A tryptophan sits on a strand of the target, a DUF2958 domain-containing protein from Undibacterium sp. KW1, amid tyrosines and acidic side chains. An 86-residue minibinder is set against this surface. All structures and outcomes here are computed, and none has been tested experimentally.

Target: MQQQNKLIEAVAARLKDYPLYSQEDSAGNPMIAARLFNAAGSGTWYLSEFDGERIAFGYVTGLDYDEWGYVDLQEMAAIQFSGWHCIEVDLHFTPCRFLDLPPST

Starting binder: QKEPLNVSPEEIDFVLGQAAKRVARVSPEAGDEIARLKERALRALERLDKDEVLAAAEAVQRLEDRYLGPGRGGMAQRVLRKLRQQ

Predicted starting complex, target first:
């Protein structure tokens, strides 16, 4: 049984109303309900859909490529830097449409 | 008379456009082919030709699987899922 992970729990709560494929009519401007970031480096993930346990859909930026795609949050939750889980949920992020996202801070 | 399809031009443009961008990282030539398949799908949609939209999206999915790996929930699936439900 998988160890409880605060990242998955937090994302599931924020994306409760947005299961996978739920925003497919948005044509690239869905509601973004969660922002994740790498506290130990680069990378930001803006999530629009989540199956509640493993697979999310969203927009990644701050790495080699800015792109939409699917991400495996179980794999992301396992990412460590020097023994610490470094992918975190932005607790201050206020949901908004993708095209209305504020500048990164 | 043909029924309207349950995907929009904007959905096809976004979804297959993202597929082209992602595959182009690995193979610019395959990315260009996906861009052509997207245009084929958009033209087929204008004619309400579901079979041709399906064929184009399935070809995109095969290219995504080849260059990005199968089983990752590629972009084309978002279009295929909707059309197969209709």
């Amino acid at each position: 049984m998988q160890q409880q992970n605060k990242l998955i729990e937090a994302v599931a709560a924020r994306l409760k109303d947005y299961p996978l494929y739920s925003q497919e009519d948005s044509a690239g401007n869905p509601m973004i309900a969660a922002r994740l970031f790498n506290a130990a480096g680069s990378g930001t993930w803006y999530l629009s859909e989540f199956d509640g346990e493993r697979i999310a859909f969203g927009y990644v930026t701050g790495l080699d490529y800015d792109e939409w795609g699917y991400v495996d949050l179980q794999e992301m939750a396992a990412i460590q830097f020097s023994g610490w889980h470094c992918i975190e949920v932005d607790l201050h992020f206020t949901p908004c449409r993708f095209l209305d996202l504020p500048p990164s801070t | 008379q043909k029924e309207p399809l349950n995907v929009s031009p904007e959905e096809i443009d976004f979804v297959l456009g993202q597929a082209a961008k992602r595959v182009a990282r690995v193979s610019p030539e395959a990315g260009d082919e996906i861009a052509r398949l997207k245009e084929r799908a958009l033209r087929a949609l204008e004619r309400l030709d579901k079979d041709e939209v399906l064929a184009a999206a399935e070809a995109v999915q095969r290219l995504e699987d080849r260059y990005l790996g199968p089983g990752r929930g590629g972009m084309a699936q978002r279009v295929l899922r909707k059309l197969r439900q209709q």

The binder's first helix lays F14 and Q18 on that tryptophan, W68, while R22 and R25 pair with the target's E67. From its fourth helix, M75 covers the target's F57, and R78, R81 and K82 pair with the target's E49, E24 and D25, respectively. Each step edits the binder and is judged against the incumbent, the best design so far.

Introduced together, E11Y, R25M and Q77K compromise the predicted affinity. No reliable pose emerges. The edits remove a like charge near the target's D25, give up a salt bridge to its E67 and put lysine near its Y21. The lost bridge is a plausible cost, but is not isolated.

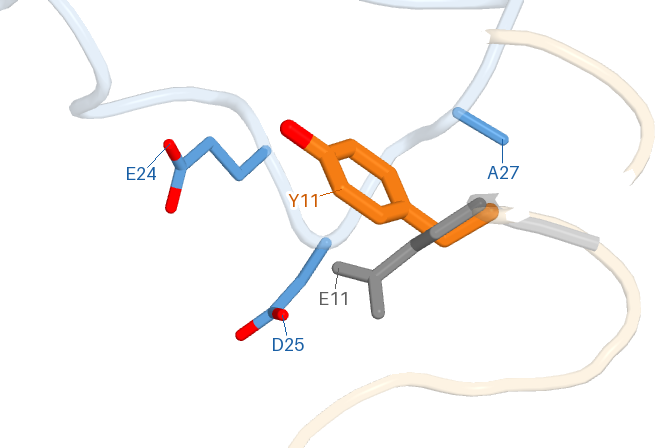
E11Y beside the target's E24, D25 and A27, with the old side chain gray, the new one orange and target residues blue. Each close-up shows one of several predicted models, with close polar atoms joined by dashes; the text counts only contacts that most of the models share.

According to the prediction, F14Q with R25L makes the binder far worse at holding the target. The variant cannot be placed with confidence. The incumbent's F14 lies across the target's A27, G28 and W68, a nonpolar patch that an amide probably suits poorly, and leucine cannot pair with E67.

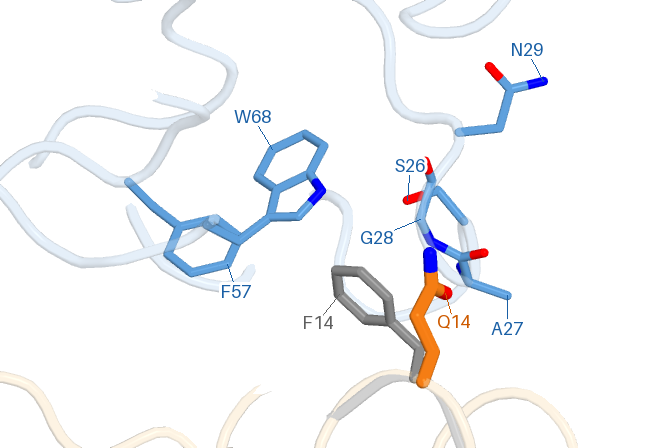
F14Q, laid onto the earlier pose, near the target's A27, G28 and W68.

For E11A with G74Q, the computed outlook is neutral. Alanine removes the charge near the target's D25 but only grazes its E24, and glutamine, like the glycine it replaces, merely brushes its Y70. The binder's K21 loses a hydrogen bond to the target's D66 backbone. The incumbent stays.

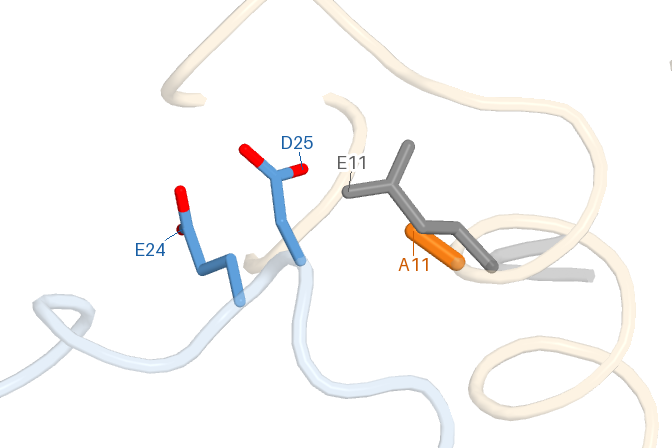
E11A beside the target's E24 and D25.

Bearing G73Y, the binder is predicted to bind far less strongly. This loop glycine only skims the target's Y70, yet tyrosine leaves the pose uncertain. The loop may need glycine's flexibility, or may lack room for a ring.

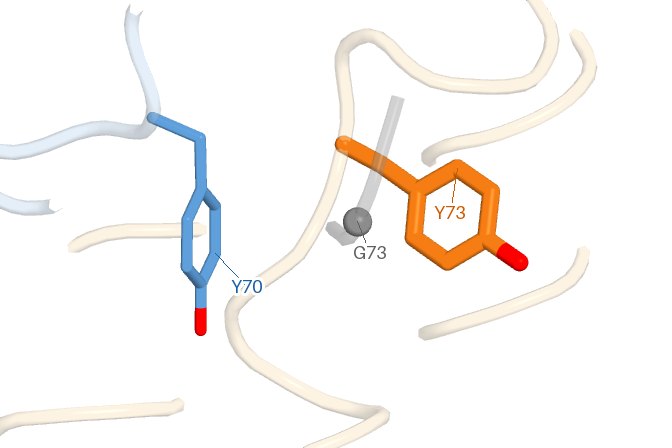
G73Y, laid onto the earlier pose, near the target's Y70.

Modelling places D65E with G74F above the incumbent. The binder's position 65, in its third helix, has no steady target contact either way, whereas the new loop phenylalanine rests on the target's G69 and Y70. That added surface is the likelier cause, and both edits carry forward.

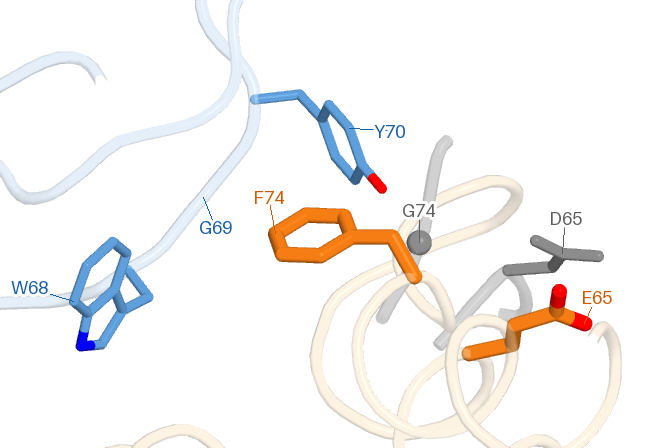
G74F and D65E, with the target's W68, G69 and Y70.

Introducing E11A and Q18V improves the predicted affinity. Alanine again removes the like charge near the target's D25, and valine offers W68 a wholly nonpolar neighbour in place of glutamine. The binder's R25 now also leans on the target's E67, although F74 loses its new packing. Both edits are kept, with the credit undivided.

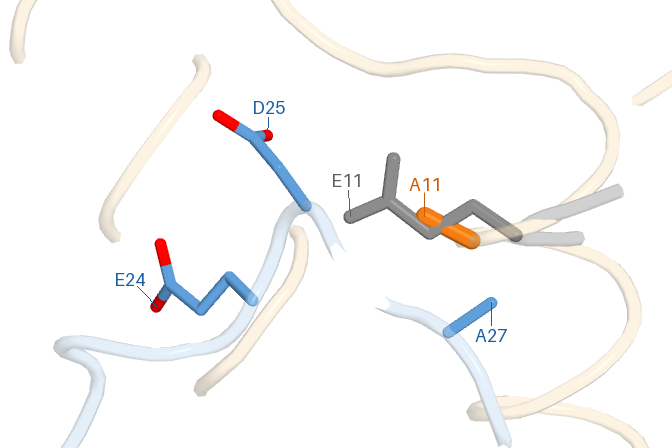
E11A near the target's E24, D25 and A27.

The prediction has Q77T making the binder better at holding the target. Glutamine, in the fourth helix, hardly reaches the target's Y21, while threonine settles against it. A compact, branched side chain seems to fit this ring well, and the edit joins the incumbent.

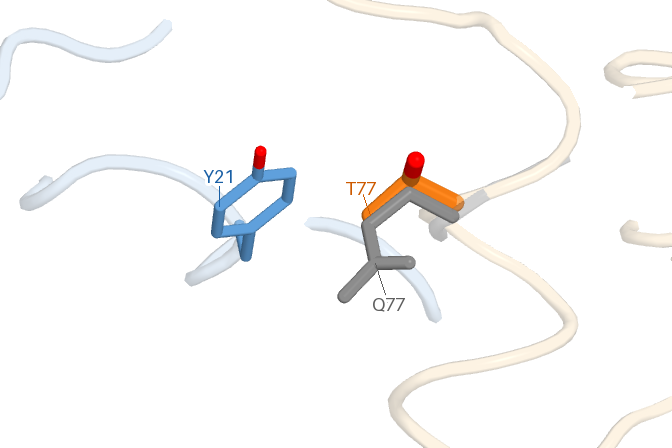
Q77T beside the target's Y21.

With F14I and V18R, the computed outlook is strongly negative. No dependable pose remains. Both positions lie on the target's W68, so the likely trouble is trading a flat ring for a branched chain, a small nonpolar group for a long charged one, or both.

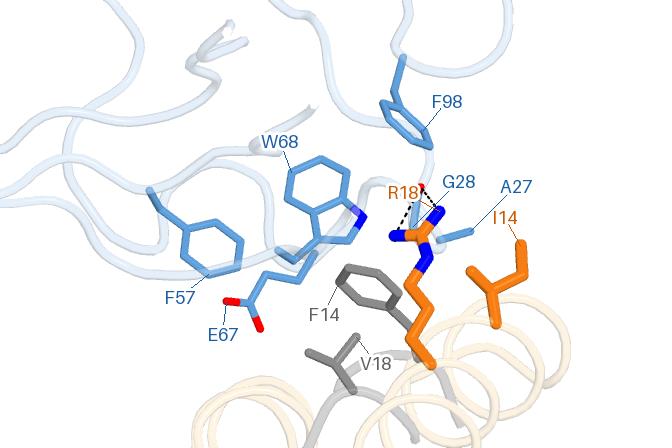
F14I and V18R among the target's A27, G28, E67 and W68.

Carrying K21V and R81M, the binder is expected to bind much less strongly. The binder's position 21 has no steady contact before or after. Methionine still lies on the target's Y21 but forfeits arginine's salt bridge to E24. The binder's R72 also loses its packing on the target's Y70, V71 and D72, so the damage may be distributed.

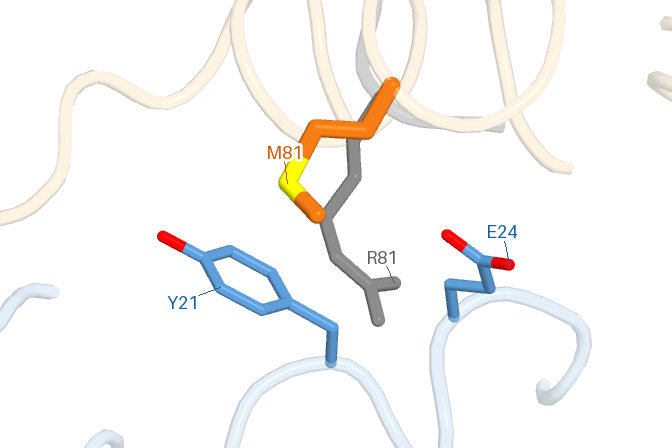
R81M beside the target's Y21 and E24.

The combination V18S, F74L and R78H is modelled far below the incumbent. Its placement is unresolved. The incumbent's R78 packs on the target's Y21, E24 and F57, pairs with E49 and hydrogen-bonds to Y70. Histidine probably lacks the reach and charge to do this, though serine's smaller surface beside W68 or the loop edit could contribute.

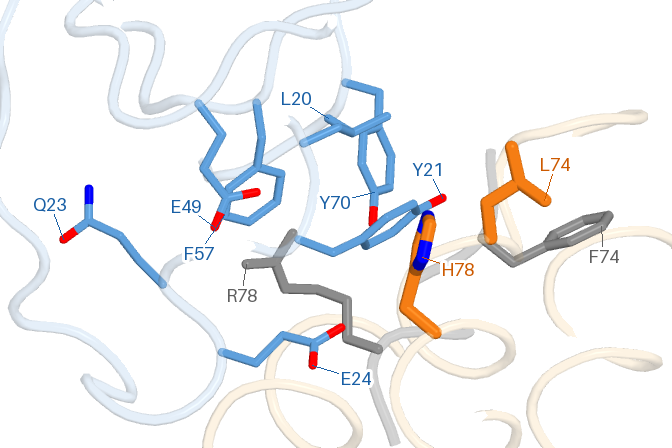
R78H and F74L, laid onto the earlier pose, with the target's Y21, E24, E49, F57 and Y70.

Together, R25K and R72N severely compromise the predicted affinity. Lysine stays on the target's Y65 but loses the bridge to E67, despite keeping the charge. The loop arginine spans the target's I55, Y70, V71 and D72 and pairs with its E75, whereas asparagine makes no lasting contact. Arginine's length and broad charged tip may matter at both sites.

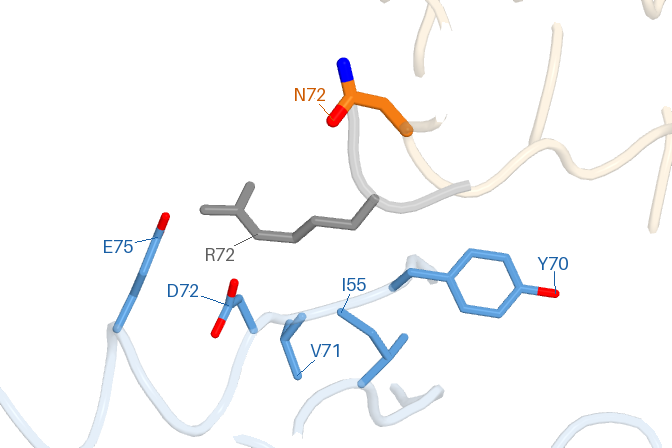
R72N near the target's I55, Y70, V71, D72 and E75.

By the prediction, V18Q, L54M and T77Q leave the binder worse at holding the target. Glutamine 18 still meets the target's W68, and position 54 stays out of steady contact, but glutamine 77 lets go of the target's Y21, consistent with threonine's earlier gain. In the binder's loop, F74 regains packing while R72 loses some.

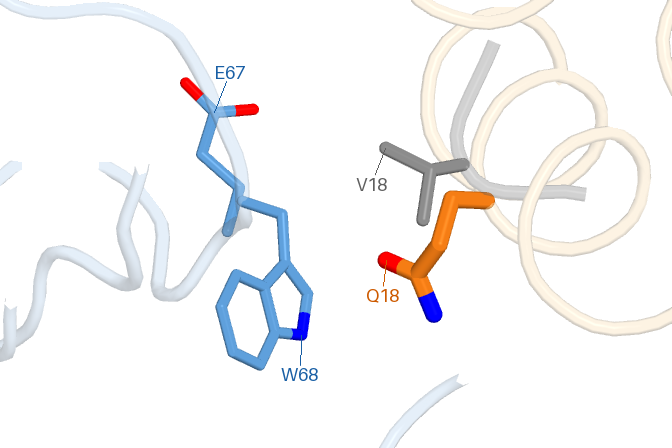
V18Q beside the target's E67 and W68.

The computed outlook for R22Q is negative. Glutamine preserves arginine's hydrogen bond to the target's W68 backbone, so the contacts do not explain the decline. Losing a positive charge near the target's E67 might.

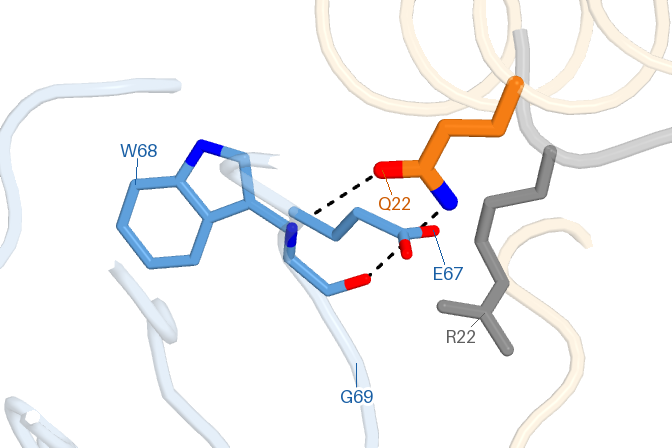
R22Q beside the target's E67, W68 and G69.

With F14Y alone, the binder is predicted to bind far less strongly. One added hydroxyl leaves it without a trustworthy pose. Phenylalanine's seat on the target's A27, G28 and W68 may offer that group neither room nor a partner.

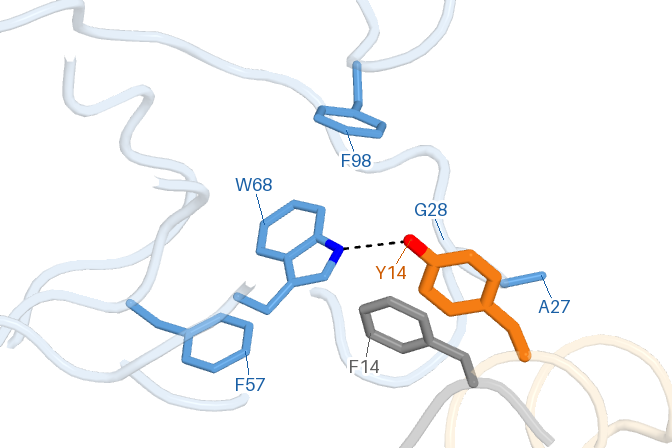
F14Y among the target's A27, G28, F57 and W68.

K2S with V18N comes out level with the incumbent in the modelling. The binder's position 2 has no steady target contact, and asparagine rests on W68 as valine does. Position 18 thus appears to tolerate a small polar residue. Neither edit is kept.

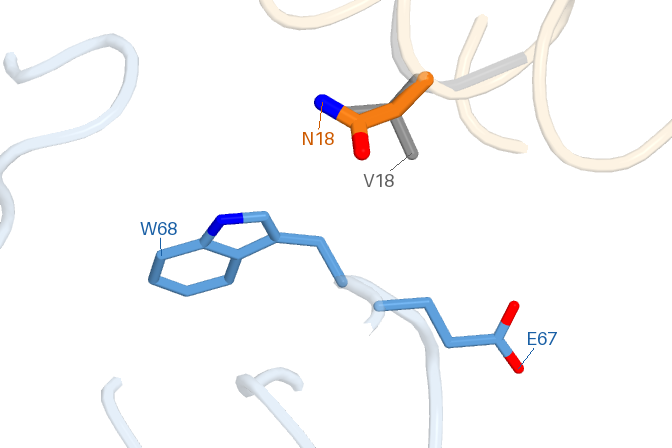
V18N beside the target's E67 and W68.

Introduced together, P9A, A11L and R81H raise the predicted affinity. Leucine packs on the target's E24 and A27, which alanine only grazes. Histidine stays on the target's Y21 and exchanges the salt bridge with E24 for packing and a hydrogen bond, a polar link that methionine lacked. Position 9 makes no steady contact. Any of the edits may contribute, and all carry forward.

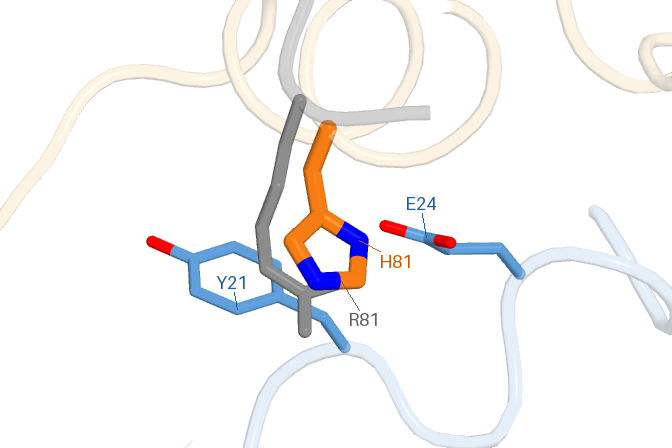
R81H beside the target's Y21 and E24.

The prediction for F14H is a binder far worse at holding the target. The pose is again indeterminate. Histidine keeps a ring, but a smaller, polar one, which probably covers the target's A27, G28 and W68 poorly.

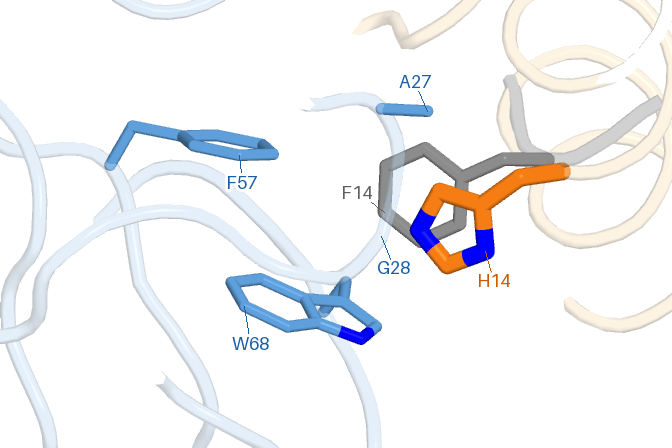
F14H, laid onto the earlier pose, near the target's A27, G28, F57 and W68.

The best design overall carries P9A, E11L, Q18V, D65E, G74F, Q77T and R81H. It has a confidently modelled interface and is predicted to bind far better than the start.

Final binder: QKEPLNVSAELIDFVLGVAAKRVARVSPEAGDEIARLKERALRALERLDKDEVLAAAEAVQRLEERYLGPGRGFMATRVLHKLRQQ

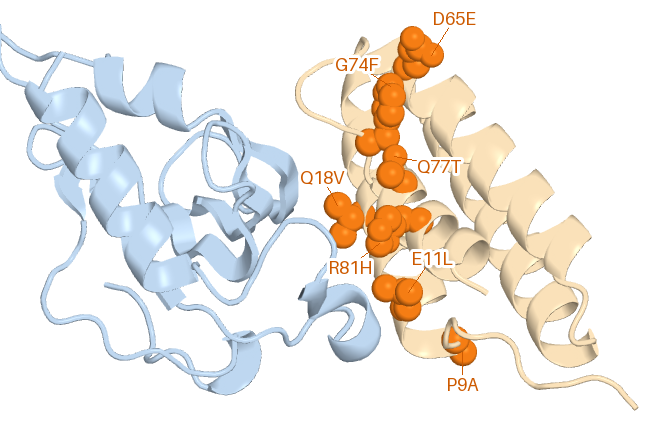
The final complex, with the target pale blue, the binder pale orange and side chains that differ from the start as orange spheres.

The predictions favor a binder that covers this target's rings and meets its acids with long, positive side chains. In the first helix they want phenylalanine at 14, on the target's A27, G28 and W68, where even tyrosine and histidine fare badly. Beside it they accept leucine at 11 and a compact valine or asparagine at 18. They favor arginine at 22 and 25 for the target's E67, at 72 for its E75 and at 78 for its E49, although only position 22 is tested alone.

Around the target's Y21 and E24, the favored binder has threonine at 77 and a hydrogen-bonding side chain such as histidine at 81. Its M75 and K82 keep their contacts but are never varied. The predictions argue against tyrosine in place of the loop glycine at 73, against any of the replacements tried for F14, and against trading the arginines that face E67, E75 and E49 for shorter or uncharged residues.